Interviewer: The target is a helix-turn-helix type 11 domain-containing protein from Bacteroidaceae, or possibly one domain of it: MTSLSAINYIERINRMYRLIRMENTGSLNELAARLRVSERTVSNYLEELRLMGAEISFSRTRNTYFFGNRFVLYATFEARIDADVLDDSTGHDVCNYNKSLKNI

The starting design is a 71-residue minibinder: QEFLTISEIAEIMRKMMREYAKRGKVTKEEFEEFKRLYLEFLVAAAEKGKPTKEELQQMREFNEFFQELEQ

Structure prediction before any mutation:
């Protein structure tokens, strides 16, 4: 039905969440280029996280977005997120943290 | 029963929040159920592509509850 649409949205918002949590996003245009989307799309995701209660600021010194509150996205997801997020991460030895889906 | 609307999911979650207000605590099982409902709410909200602004603001209410529980 439309569960693929919901999965896609949740994967994208989680990706944004993780990048901001890791404080390694770059500026708006750099983040958009990294994700291969428009700056408007990145701004939309930032606003959606803010509507969910995130306080997101930009650090000019660290050149990154970061959370200003204890925001946690409590969406455990059943998709194979590790395939999208960490495969080509330069941070080796990434703790095998991934969003495992256990009920499918 | 297993096909809850997004409004029914939110009502269950608010009922759980009201019960917490009375008791001052939740069990581990209740906390896990709230997390499950939270995901179901988000899935239901995103079925049409993305959640509405109103639905995202409802999630803020649920997130604030989680923060209260973790203190």
């Amino acid at each position: 039905m439309t569960s693929l649409s919901a999965i896609n949205y949740i994967e994208r918002i989680n990706r944004m969440y993780r990048l901001i949590r890791m404080e390694n996003t770059g500026s708006l245009n750099e983040l958009a280029a990294r994700l291969r989307v428009s700056e408007r799309t990145v701004s939309n995701y930032l606003e959606e996280l803010r509507l969910m209660g995130a306080e997101i600021s930009f650090s000019r010194t660290r050149n990154t977005y970061f959370f200003g509150n204890r925001f946690v996205l409590y969406a455990t997801f059943e998709a194979r997120i590790d395939a999208d997020v960490l495969d080509d991460s330069t941070g080796h030895d990434v703790c095998n943290y991934n969003k495992s889906l256990k009920n499918i | 029963q297993e096909f809850l609307t997004i409004s029914e999911i939110a009502e269950i979650m608010r009922k759980m929040m009201r019960e917490y207000a009375k008791r001052g605590k939740v069990t581990k099982e209740e906390f896990e159920e709230f997390k499950r409902l939270y995901l179901e709410f988000l899935v239901a909200a995103a079925e049409k592509g993305k959640p509405t602004k109103e639905e995202l603001q409802q999630m803020r209410e649920f997130n604030e509850f989680f923060q209260e529980l973790e203190q």

Where do they meet?

Designer: The binder's second helix lies against target Ala6, Tyr9 and Ile10, and a loop carrying Tyr74, Ala75 and Phe77. Its third helix covers target Glu48, Leu51 and Met52 and reaches that same loop. Every structure and outcome here is computed, and none is measured. Each round edits the template, meaning the best design so far.

Interviewer: We begin with tyrosine in place of binder Arg60 and isoleucine in place of Glu70, both in the third helix. Is predicted binding up, down or flat?

Designer: Down, sharply. Arg60 hydrogen-bonds to the backbone of target Arg50 and Leu51 and rests against Met52 and Gly53, while Glu70 hydrogen-bonds to target Tyr74. Isoleucine's side chain cannot make such bonds, and tyrosine is a poor mimic of arginine. The variant has no reliable placement on the target, and either edit could be responsible.

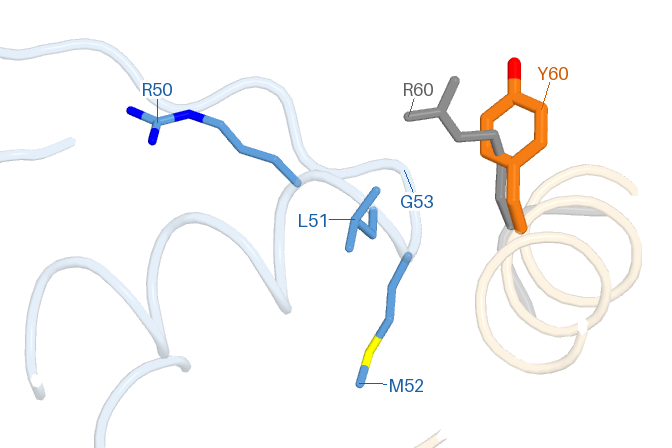
Tyrosine in place of Arg60, overlaid on the template's pose near target Arg50 to Gly53, with the old side chain gray, the new one orange and target residues blue. Only one of the repeated predictions is pictured each time, with dashes for its possible hydrogen bonds; the text follows the consensus of the predictions, so the two can differ.

Interviewer: Is leucine in place of both binder Lys35 and Glu47 an upgrade?

Designer: No, a large predicted downgrade. Lys35, in the second helix, only grazes target Tyr74, and Glu47, in the following loop, leans on target Thr2. Both edits trade a charge for a greasy side chain, but no dependable pose emerges, and such light contacts hardly explain the loss.

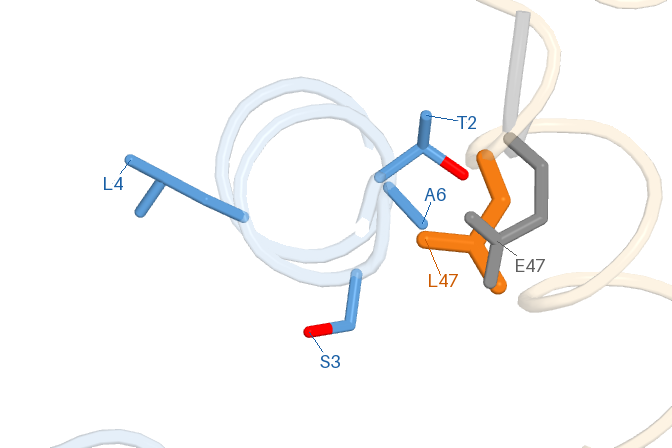
Leucine in place of Glu47, overlaid on the template's pose near target Thr2, Ser3, Leu4 and Ala6.

Interviewer: True or false: with serine in place of binder Ala46 and tryptophan in place of Asn63, predicted binding is weaker than the template's.

Designer: True, far weaker, and the pose becomes uncertain. Ala46, in the second helix, nestles against target Ala6 and Tyr9. Asn63, in the third, hydrogen-bonds to the backbone of target Met52. A hydroxyl may suit the first spot poorly, or a bulky ring may crowd the second, but this round cannot separate the two.

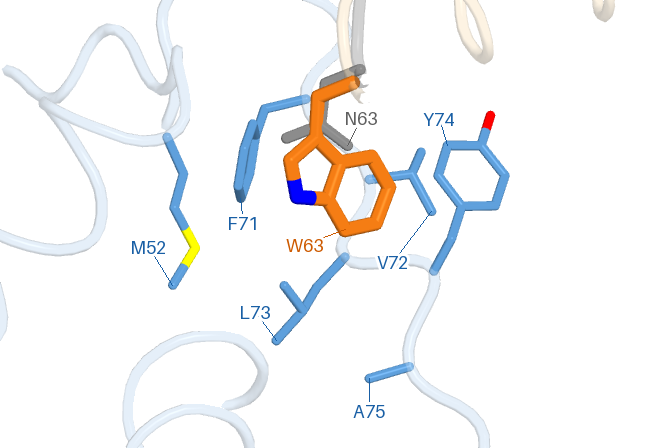
Tryptophan in place of Asn63, overlaid on the template's pose near target Met52 and Phe71 to Ala75.

Interviewer: Is alanine in place of binder Glu33 expected to increase affinity?

Designer: No, little change is expected. Neither residue makes a lasting contact with the target from this spot in the second helix. The template keeps its glutamate.

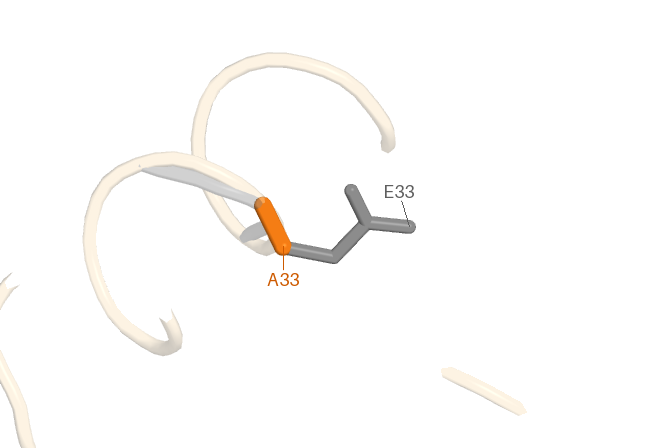
Alanine in place of Glu33, with the old binder overlaid on the new pose and no target residue close enough to draw.

Interviewer: What about isoleucine in place of binder Arg60, alone: up, down or flat?

Designer: Predicted binding is far down, with no convincing pose. This isolates position 60. Isoleucine probably lacks the reach to lie along target Met52 and Gly53, and it has no polar tip to offer the nearby backbone.

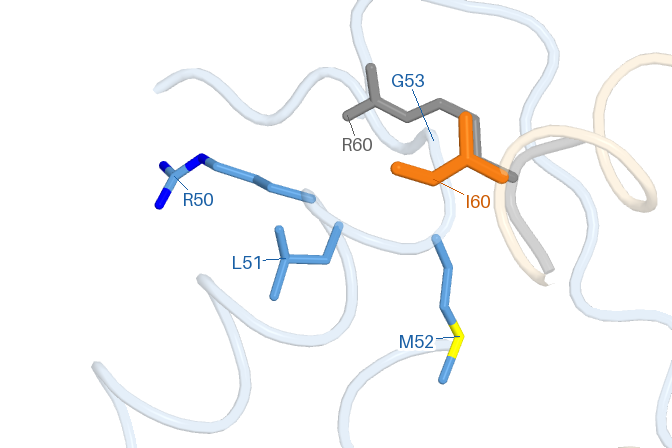
Isoleucine in place of Arg60, overlaid on the template's pose near target Arg50 to Gly53.

Interviewer: Would tryptophan in place of binder Tyr38 be an upgrade?

Designer: No, the prediction is a steep downgrade. Tyr38 sits in the second helix against target Tyr74 and Ala75. The larger double ring may not fit beside that loop, though without a trustworthy pose that remains an inference.

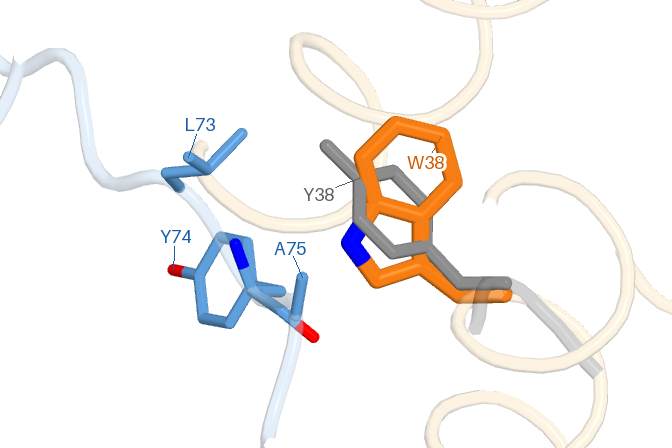
Tryptophan in place of Tyr38, overlaid on the template's pose near target Leu73, Tyr74 and Ala75.

Interviewer: True or false: valine in place of binder Arg60 loosens predicted binding.

Designer: True, by a wide margin, and the binder again finds no settled position. Valine is branched and nonpolar like isoleucine, and shorter still, so it presumably cannot replace arginine's contacts with target Arg50 to Gly53.

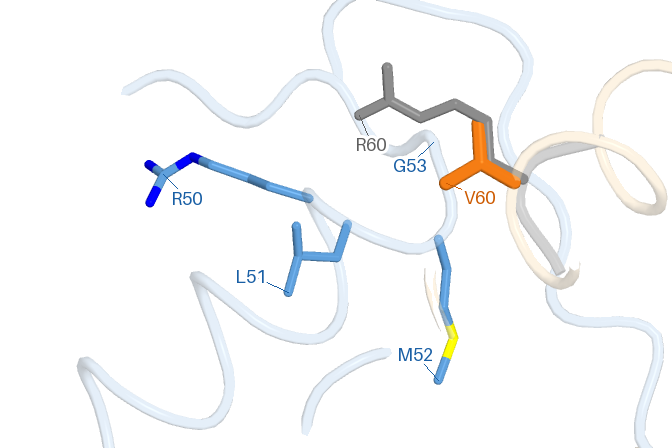
Valine in place of Arg60, overlaid on the template's pose near target Arg50 to Gly53.

Interviewer: Should we expect higher affinity from aspartate in place of binder Gln67?

Designer: No, about the same is expected. Gln67, late in the third helix, hydrogen-bonds to the backbone of target Arg70. Aspartate forms a salt bridge with that arginine instead. One polar contact replaces another, apparently an even trade, so Gln67 stays.

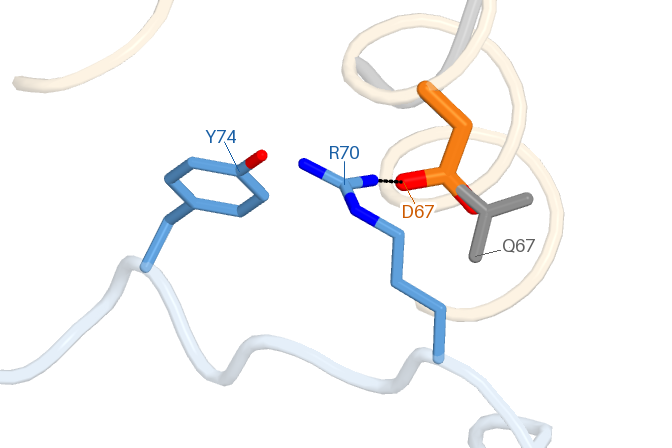
Aspartate in place of Gln67 near target Arg70 and Tyr74, with the old binder overlaid on the new pose.

Interviewer: Take phenylalanine in place of binder Tyr38, with aspartate in place of Glu47. Up, down or flat?

Designer: Well down, in the prediction. Phe38 still touches target Tyr74 and Ala75. Asp47 trades contact with target Thr2 for hydrogen bonds to Ser3, and binder Leu39 picks up target Leu101. However, binder Lys50 leaves target Tyr9, and binder Asn63 loses its bond to the Met52 backbone. Those losses may outweigh the gains, but neither edit can be singled out. The starting design is still the template.

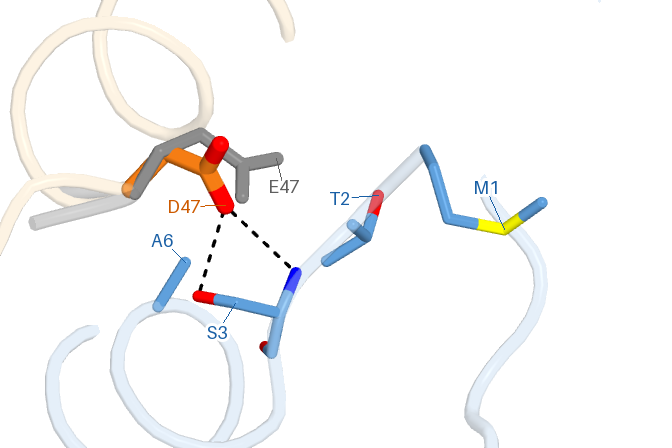
Aspartate in place of Glu47, near target Met1, Thr2, Ser3 and Ala6.

Interviewer: Is phenylalanine in place of binder Leu42 an upgrade?

Designer: Yes, a predicted upgrade. From the second helix, Leu42 reaches only target Ile10. Phenylalanine keeps that contact and adds Tyr9 and Ala75, so its broad ring seems to fill a hydrophobic space between the target's helix and loop. Binder Glu47 also gains a hydrogen bond to target Ser3. Phe42 joins the template.

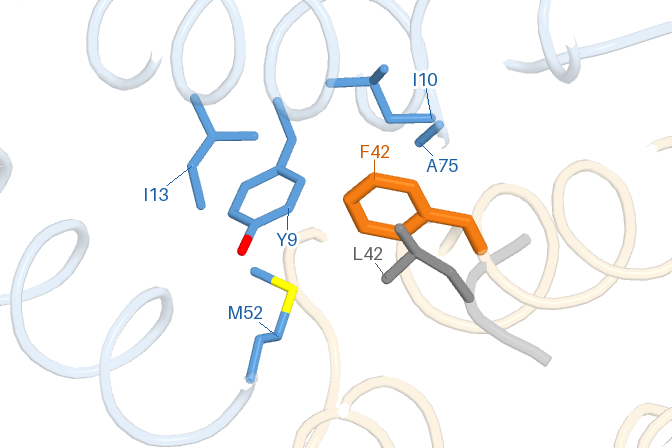
Phenylalanine in place of Leu42, near target Tyr9, Ile10, Ile13, Met52 and Ala75.

Interviewer: True or false: asparagine in place of binder Arg36, with glutamate in place of Arg60, is predicted to bind less tightly than this template.

Designer: True, much less tightly, with no credible pose. Arg36, in the second helix, has no persistent target contact, whereas Arg60 still lies against target Met52 and Gly53. Given the earlier rounds, I suspect the shorter, oppositely charged residue at 60, though it isn't tested alone.

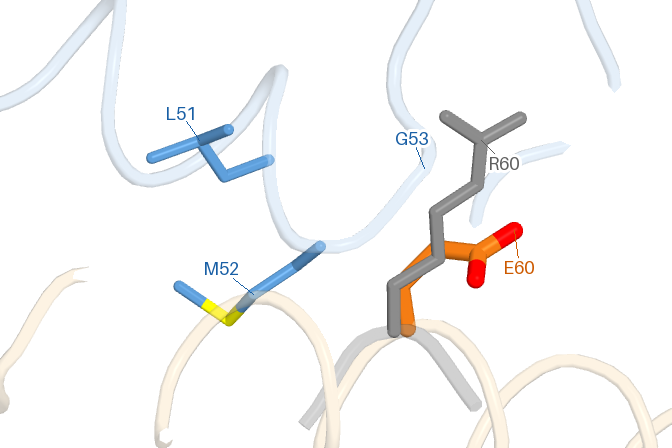
Glutamate in place of Arg60, near target Leu51, Met52 and Gly53.

Interviewer: Is an increase in affinity expected from leucine in place of binder Phe66?

Designer: Yes, an increase is expected. Both side chains press on target Tyr74 from the third helix, so the contacts don't explain the gain. The smaller leucine may simply fit more comfortably against that ring. Leu66 is carried forward with Phe42.

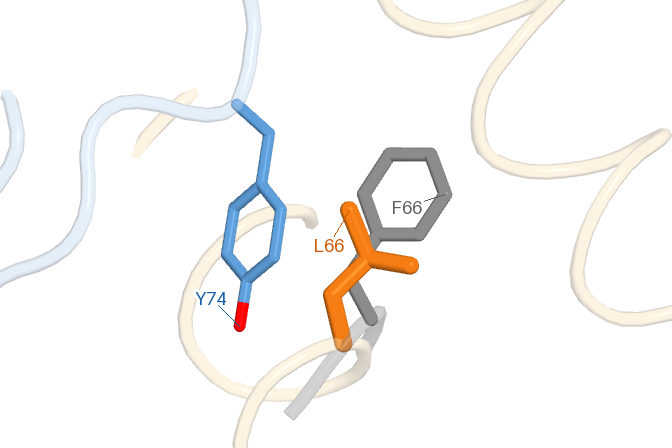
Leucine in place of Phe66, beside target Tyr74.

Interviewer: On this template, is binding up, down or flat with valine in place of binder Arg60?

Designer: Heavily down in the model, and the pose is again unresolved. Arg60's backbone hydrogen bonds no longer appear in this template, yet replacing it is still costly. That suggests its long side chain, lying along target Met52 and Gly53, matters in its own right.

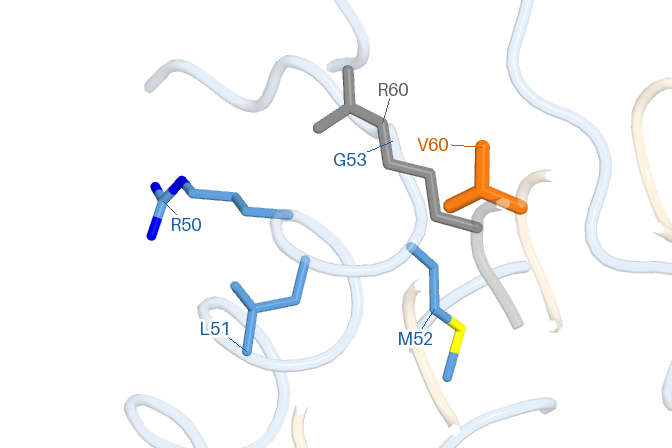
Valine in place of Arg60, near target Arg50, Leu51, Met52 and Gly53.

Interviewer: Does leucine in place of binder Val43 count as an upgrade?

Designer: No, more of a predicted sidegrade. Val43, in the second helix, touches target Ile10. The longer leucine also reaches Ala6 and Phe77, and binder Phe3 meets target Met1. The extra contact brings no clear benefit, so the template keeps valine.

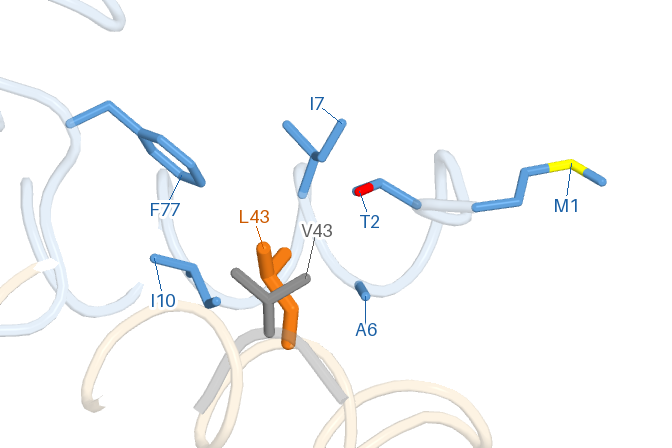
Leucine in place of Val43, near target Met1, Thr2, Ala6, Ile7, Ile10 and Phe77.

Interviewer: True or false: glutamate in place of binder Ser7 weakens predicted binding.

Designer: False; it comes out roughly equal. This first-helix position has no regular contact with the target before or after, so the added charge has no evident partner there. Ser7 remains.

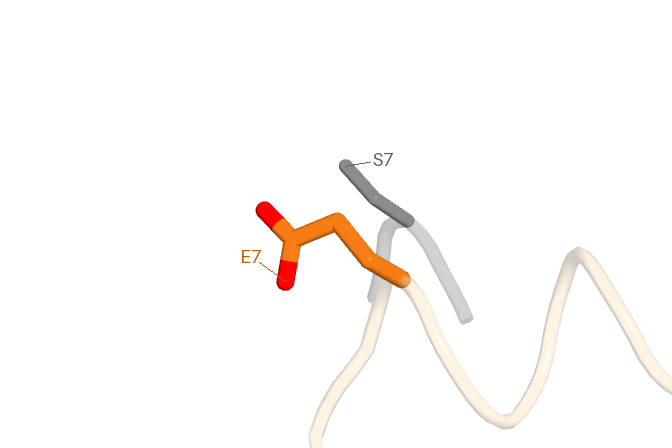
Glutamate in place of Ser7, with no target residue close enough to draw.

Interviewer: Is leucine in place of both binder Tyr38 and Val43 expected to raise affinity?

Designer: Yes, a rise is expected. In this template Tyr38 touches only target Tyr74, while Leu38 reaches Ala75 too. Leu43 extends from target Ile10 to Thr2, Ala6 and Phe77. Elsewhere, binder Leu39 gains target Ile10, Phe42 gains Met52, and Asn63 hydrogen-bonds to the Tyr74 backbone, although Gln67 loses touch with Tyr74.

Leu43 alone makes little difference, so the gain seems to need Leu38, by itself or in partnership. Dropping the ring may let the second helix settle more snugly. Both edits enter the template.

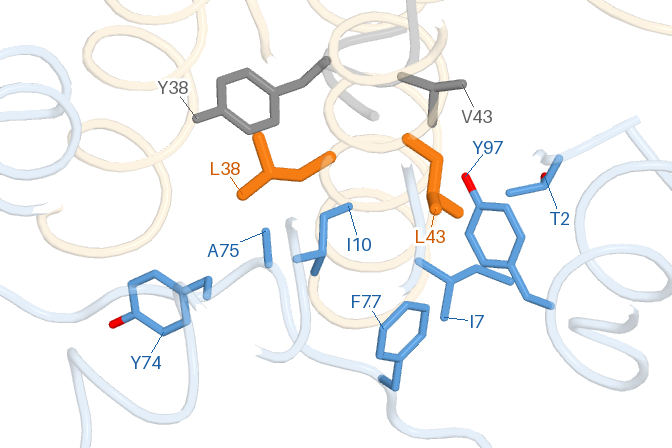
Leucine in place of Tyr38 and Val43, near target Thr2, Ile7, Ile10, Tyr74, Ala75, Phe77 and Tyr97.

Interviewer: And histidine in place of binder Leu38, with methionine in place of Phe42: up, down or flat?

Designer: Predicted binding is a long way down. His38 keeps contact with target Tyr74 and hydrogen-bonds to its backbone, but gives up Ala75. Met42 holds target Ile10 and Ala75 while losing Tyr9 and Met52, and binder Leu39 slips off Ile10. The new bond apparently cannot repay the lost hydrophobic packing, though each edit's share is unknown. Neither is kept.

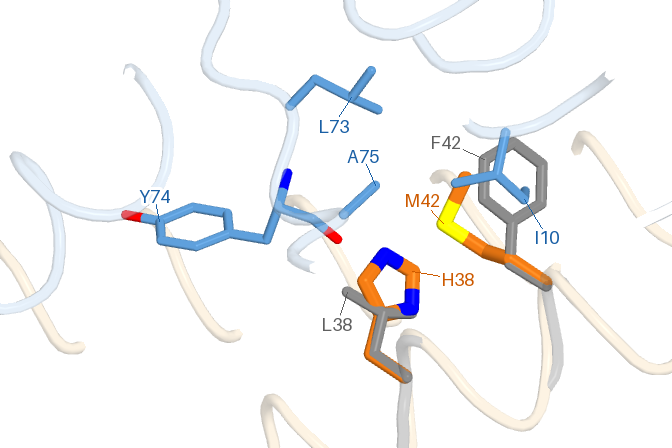
Histidine in place of Leu38 and methionine in place of Phe42 near target Ile10, Leu73, Tyr74 and Ala75, with the old binder overlaid on the new pose.

Interviewer: Which design comes out best overall?

Designer: The one carrying Leu38, Phe42, Leu43 and Leu66. It is predicted to bind far better than the start, with a confidently modelled interface: QEFLTISEIAEIMRKMMREYAKRGKVTKEEFEEFKRLLLEFFLAAAEKGKPTKEELQQMREFNEFLQELEQ

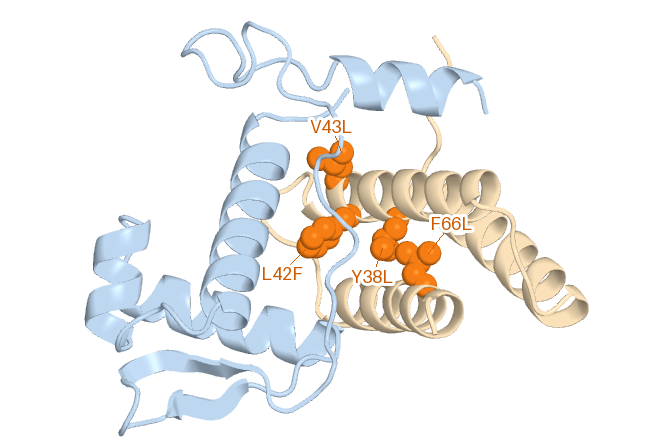
The whole final complex, with the target pale blue, the binder pale orange and side chains that differ from the start shown as orange spheres.

Interviewer: So what does this target want from a binder?

Designer: The predictions favor a hydrophobic face on the binder's second helix. Phenylalanine at 42 spans target Tyr9, Ile10, Met52 and Ala75. Around it, leucines at 38, 39 and 43 and a small alanine at 46 cover target Ala6 to Ile10 and the loop from Tyr74 to Phe77.

On the third helix, they favor arginine at 60 against target Met52 and Gly53, and leucine over phenylalanine at 66 beside Tyr74. Binder Leu56 and Met59 also cover Met52, while Asn63, Gln67 and Glu70 supply hydrogen bonds to the target loop, though aspartate serves about as well at 67.

They argue against replacing Arg60, especially with a short, branched side chain, and against tryptophan at 38. Edits away from the interface, at 7 and 33, change little, and an added hydrogen bond or salt bridge is no guarantee of a gain. Well-fitted hydrophobic packing is what the predictions reward most.